The target is the putative pre-16S rRNA nuclease.

Target sequence: MRKIALDVGDKTIGVAVSDELLLTANGITTISRVGIRKDAGKIMDYIKEYNCDTVVIGLPKKLDGTDSIQTEKVYEFKTMLENKLRSSGMADIAVVFQDERLTTVMAERILIEADLSRKKRKDVIDKQAAVLILQGYLDKLAFERKQQN

Starting binder sequence: SEEAKQYDIMRIKELLRGVEGFIRKYERGIRETGSKIEKEKYKILRNKKQENWQELADLLAETEAQ

All structures and binding outcomes described here were predicted by computation, and none was measured in a laboratory.

The first candidate carried the binder mutations S1R/K5L/N52Q, and their predicted effect was negative. S1 and K5 had only grazed the target, while N52, on the binder's second helix, had rested against target Q128. Glutamine keeps the amide but reaches farther, which may have been awkward there. The candidate could not be placed reliably, however, and the starting design remained the incumbent.

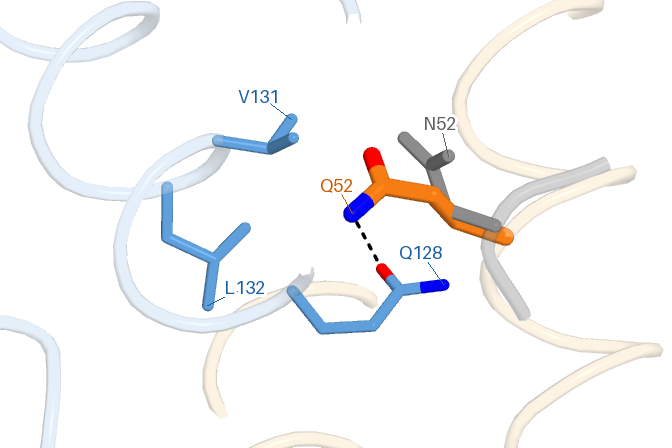
N52Q near target Q128, V131 and L132, with the old side chain in gray, the new one in orange and target residues in blue. Each close-up shows one of several predicted models, with close polar atoms joined by dashes; some don't hold up in repeat predictions, and the text doesn't count them.

Y7W/F22E, both on the first helix, was expected to give a weaker binder. Y7 had hydrogen-bonded to the backbone of target E108, and F22 had covered target L132, Q135 and G136. No dependable pose emerged. Losing the tyrosine hydroxyl could have mattered, as could putting a charge on a largely nonpolar patch.

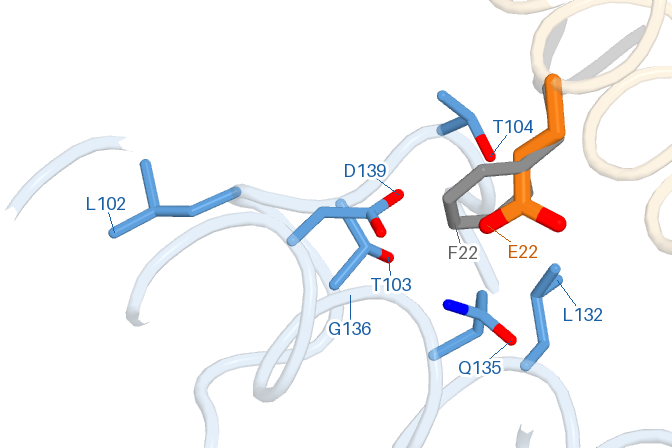
F22E with target L132, Q135, G136 and D139.

For L15F, the predicted effect was negative. The first-helix leucine had nestled against target I125, Q128 and A129. Phenylalanine is also hydrophobic, but larger and more rigid. With the candidate's placement uncertain, no contacts were available to explain the result.

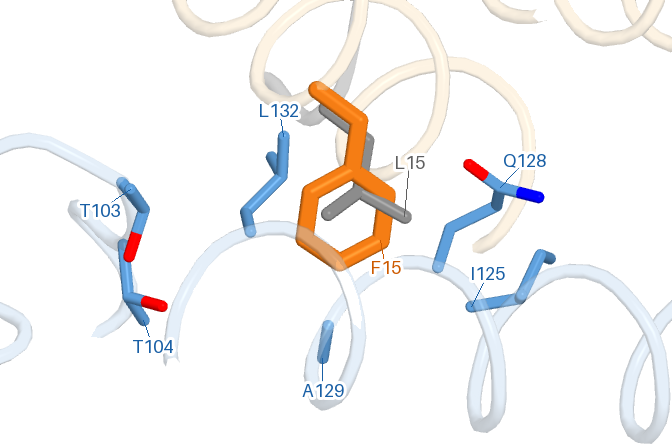
L15F with target I125, Q128, A129 and L132.

L45N/K48Y/L59M, all on the second helix, was expected to bind more weakly and yielded no trustworthy complex. L45 had touched target loop residues L23 and T24, K48 had hydrogen-bonded to target N26, and L59 had lain against target R121 and V124. A polar asparagine beside the target's leucine was one plausible cost among several.

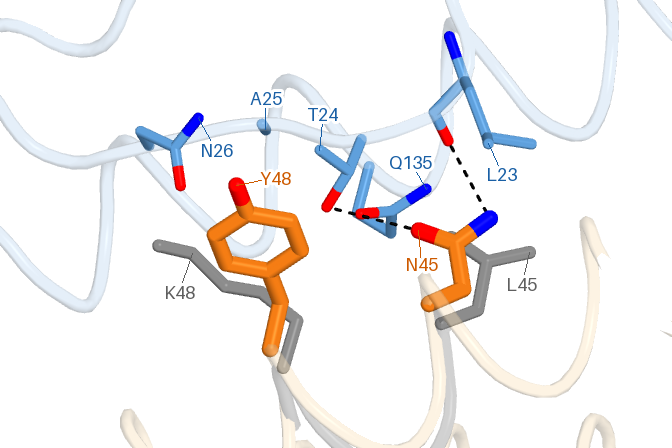
L45N and K48Y with target L23, T24, A25 and N26.

The predicted effect of D8E/K25Y was negative, and the binding geometry was unresolved. Both original residues had formed salt bridges, D8 with target R118 and R121, and K25 with target D139. Glutamate shifts the first charge outward and tyrosine removes the second, so pairing may have suffered at either end of the first helix.

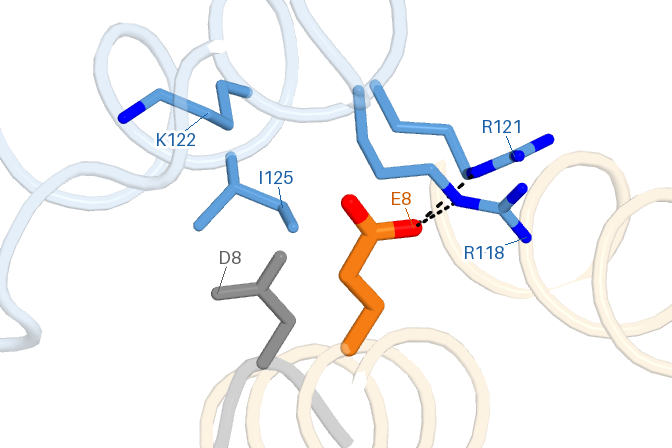
D8E with target R118, R121 and I125.

Next came I12L/F22L, expected to be a weaker binder than the incumbent. I12 had leaned on target I125, and F22 on the patch around target L132. No convincing pose was found, but since both mutations kept nonpolar character, side-chain shape may have mattered too.

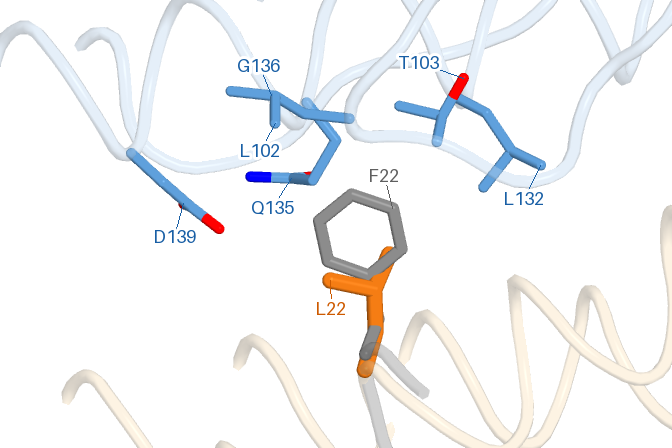
F22L with target L132, Q135 and G136.

With M10R/F22K/T63V, the predicted effect was negative. M10 had lacked a steady partner, and T63, late in the second helix, had touched target R121. Trading the ring at 22 for a charged chain might have spoiled packing against target L132, although the uncertain placement left this unconfirmed.

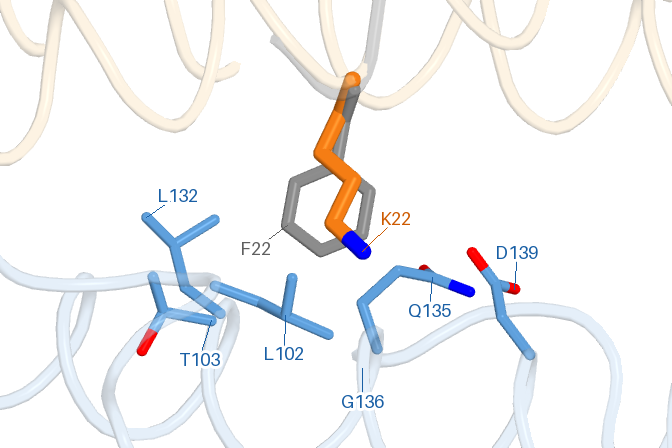
F22K, laid onto the incumbent's pose, with target L132, Q135 and G136.

A4R/I12M/E14Y was predicted to be about neutral, so the incumbent stayed. R4 added a contact with target I112 but brought its positive charge close to target R118, perhaps offsetting the gain. M12 met target I125 as isoleucine had, and position 14 remained at the fringe of the interface.

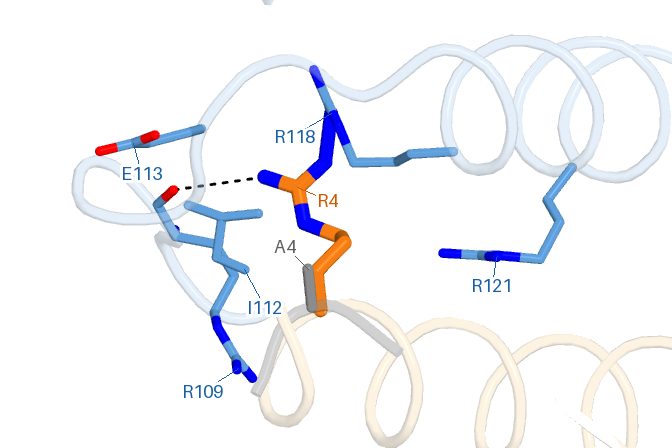
A4R with target I112 and R118.

K49M/T63V had a positive predicted effect. On the second helix, K49 had hydrogen-bonded to target Q135. Methionine gave up that bond, stayed against Q135 and also reached target L132, a natural partner for an uncharged, flexible chain. V63 touched target R121 as threonine had. The added hydrophobic packing was a plausible explanation, though neither mutation was tested alone. This candidate became the incumbent.

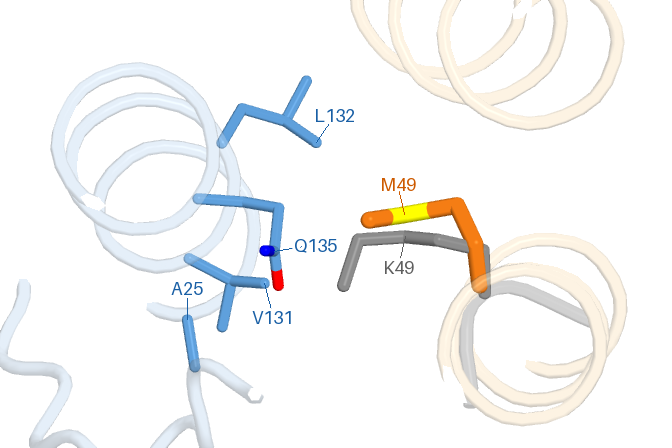
K49M with target V131, L132 and Q135.

L15F, now made alongside M49 and V63, was expected to give a much stronger binder. The ring kept target I125 and A129 and exchanged Q128 for L132, apparently spanning more hydrophobic surface, even as binder D8 and R11 lost touch with I125. The same mutation had been unfavorable in the starting design, so its value depended on the surrounding sequence, possibly because M49 also met L132. F15 was carried forward.

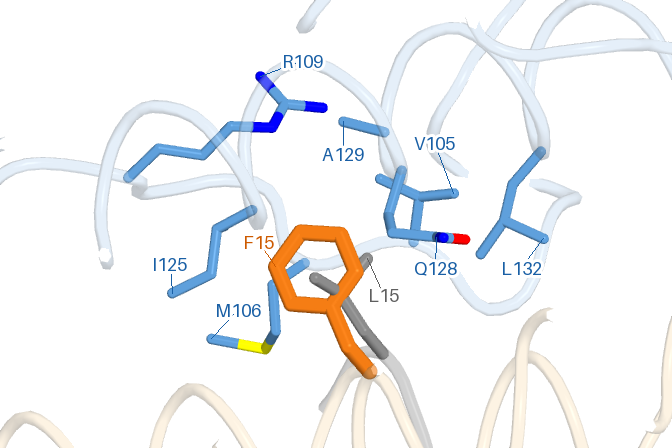
L15F with target I125, Q128, A129 and L132.

M10R/F22Y left predicted binding essentially unchanged and was not adopted. Position 10 still had no consistent partner. Y22 preserved the ring's contacts and added hydrogen bonds to the backbone of target L132 and G136, without evident benefit.

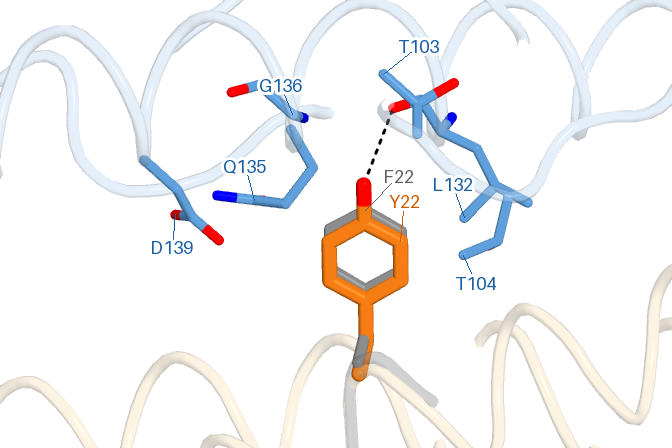
F22Y with target L132, Q135 and G136.

The predicted effect of Y26L/L56M was strongly negative, with no reliable pose. Y26, on the first helix, had pressed against target D139 and hydrogen-bonded to it, a bond that leucine's side chain cannot make. L56, on the second, had contacted target Q128, and a poorer fit by methionine could also have contributed.

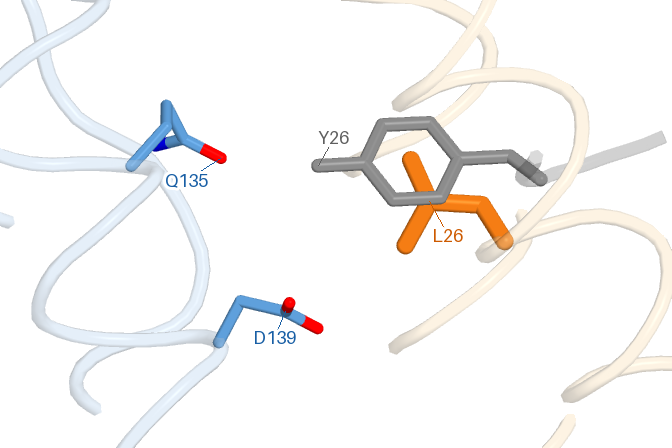
Y26L with target Q135 and D139.

N52L/E55S was expected to bind far more weakly and could not be positioned with confidence. On the second helix, E55 had packed against target V124, formed a salt bridge with K127 and hydrogen-bonded to Q128, which binder N52 also touched. Serine is short and uncharged, and leucine is nonpolar, so the pair probably suited this polar stretch poorly.

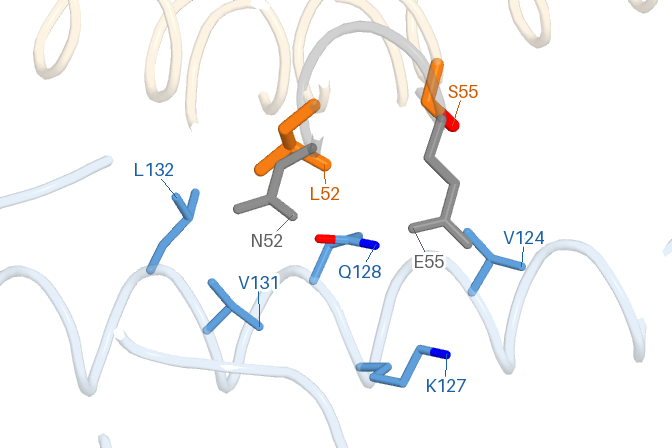
N52L and E55S with target V124, K127 and Q128.

For A4G/L45F/E55I, the predicted effect was strongly negative. The pose shifted, and F45 left target T24 while gaining L138, D139, A142 and F143. Meanwhile G4 only brushed target R118, I55 lost the glutamate's salt bridge and hydrogen bond, and binder F15 and F22 shed contacts. The new packing seemingly did not repay the disruption.

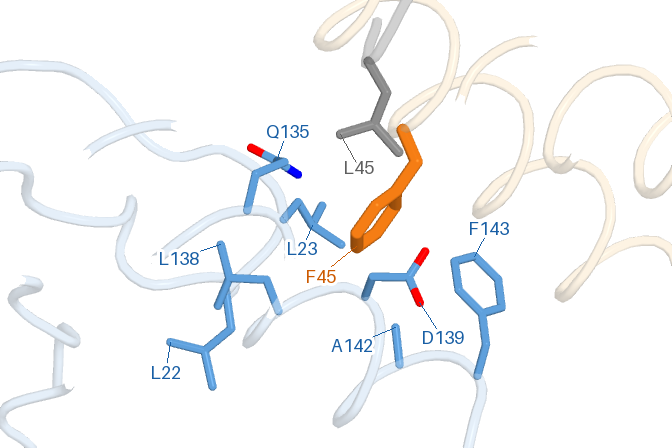
L45F with target L23, L138, D139, A142 and F143.

R11L/G18A/F22Y, all on the first helix, was expected to be a stronger binder. R11 had sat near the like-charged target R109, and leucine removed that repulsion while packing against target I125. A18 reached target L102, where glycine had made no steady contact, and alanine also generally favors helices. Y22 retained target L132 and Q135, and binder F15 gained target L102 and M106. Since F22Y had been neutral alongside M10R, the other two mutations were likelier sources of the gain, but all three entered the new incumbent.

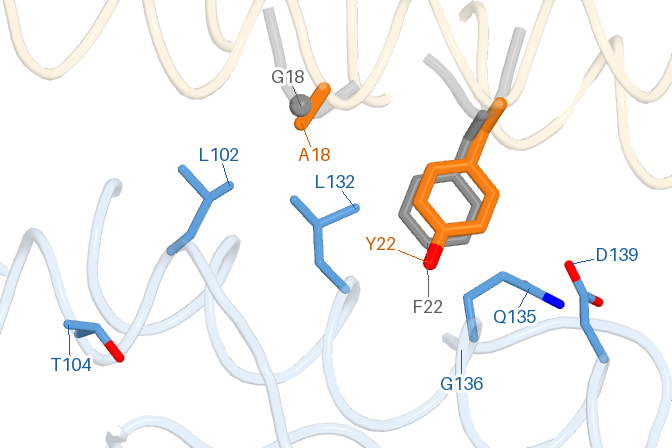
F22Y and G18A with target L102, L132 and Q135.

L56Y had a large negative predicted effect. Tyrosine touched target Q128 just as leucine had, but binder L45 and K48 lost target T24, and binder Y7 moved from target L111 to I112. The bulkier ring may have unsettled the binder's seating without finding a new partner.

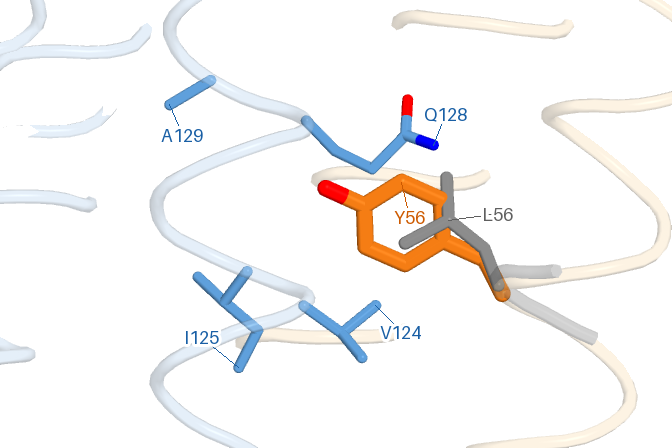
L56Y with target V124, I125, Q128 and A129.

E14W/L45M/E55W was expected to be a much weaker binder, and its placement was unreliable. E14 had hardly met target L102, whereas L45 had contacted the target's L23–T24 loop. Tryptophan at 55 removed the charge that paired with target K127, a liability shared with the serine and isoleucine candidates, although each carried other mutations.

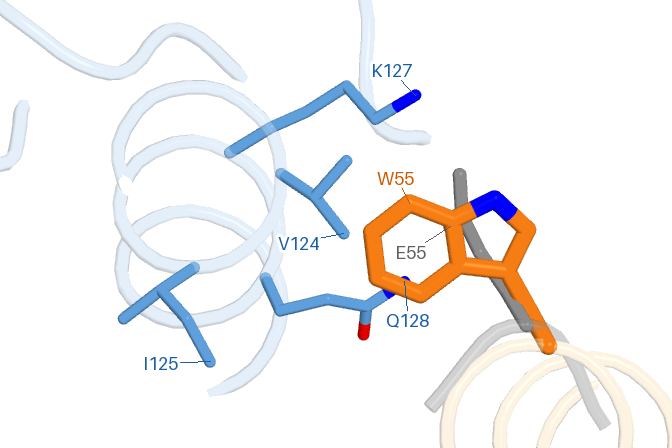
E55W, laid onto the incumbent's pose, with target V124, K127 and Q128.

The predicted effect of F15Y was strongly negative. Tyrosine kept target I125, A129 and L132 but lost L102, M106 and Q128, while binder V19 and M49 both lost target L132. The added hydroxyl probably fitted poorly in this mostly hydrophobic site, and the incumbent stood.

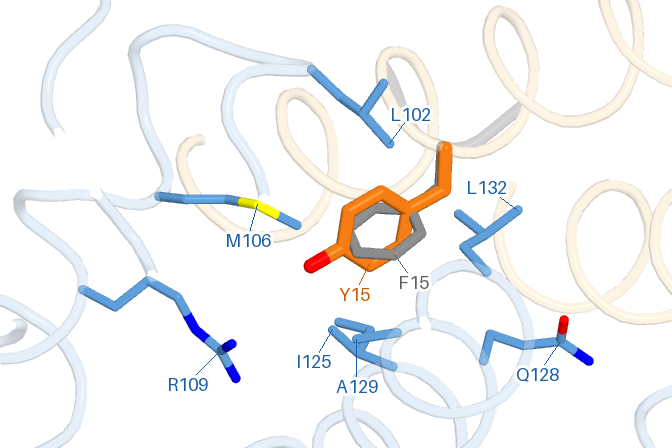
F15Y with target L102, M106, I125, A129 and L132.

The best design overall combined R11L/L15F/G18A/F22Y/K49M/T63V. It had a confidently modelled interface and was expected to be a far stronger binder than the starting design.

Final binder sequence: SEEAKQYDIMLIKEFLRAVEGYIRKYERGIRETGSKIEKEKYKILRNKMQENWQELADLLAEVEAQ

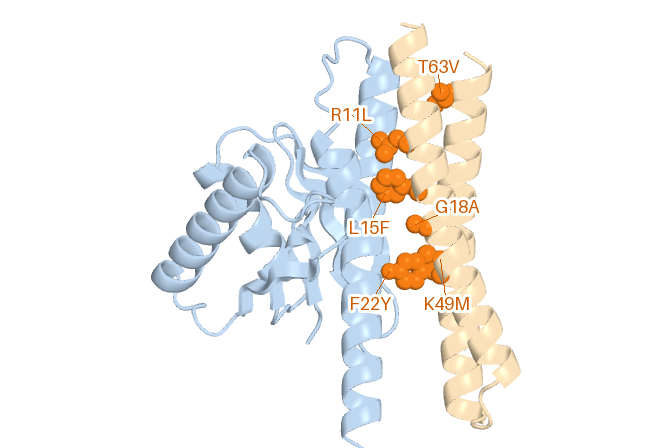
The final complex, with the target in pale blue, the binder in pale orange and side chains that differ from the start as orange spheres.

For this target, the predictions favor a hydrophobic center covering its L102, M106, I125, A129 and L132. The clearest evidence is for phenylalanine at binder position 15, provided M49 and V63 are present. Around it, the favored design places leucine at 11, alanine at 18, an aromatic ring at 22 and methionine at 49, with L45 against the target's L23–T24 loop.

At the edges, the predictions favor keeping complementary polar groups: binder D8 for target R118 and R121, K25 and Y26 for D139, K48 for N26, and N52 and E55 for the K127–Q128 stretch. These preferences are less certain because they come from combined mutations, as does the case against charged or nonaromatic residues at 22 and a bulky ring at 45. The most directly supported changes to avoid are tyrosine at 15 and tyrosine at 56, each of which sharply weakened predicted binding on its own.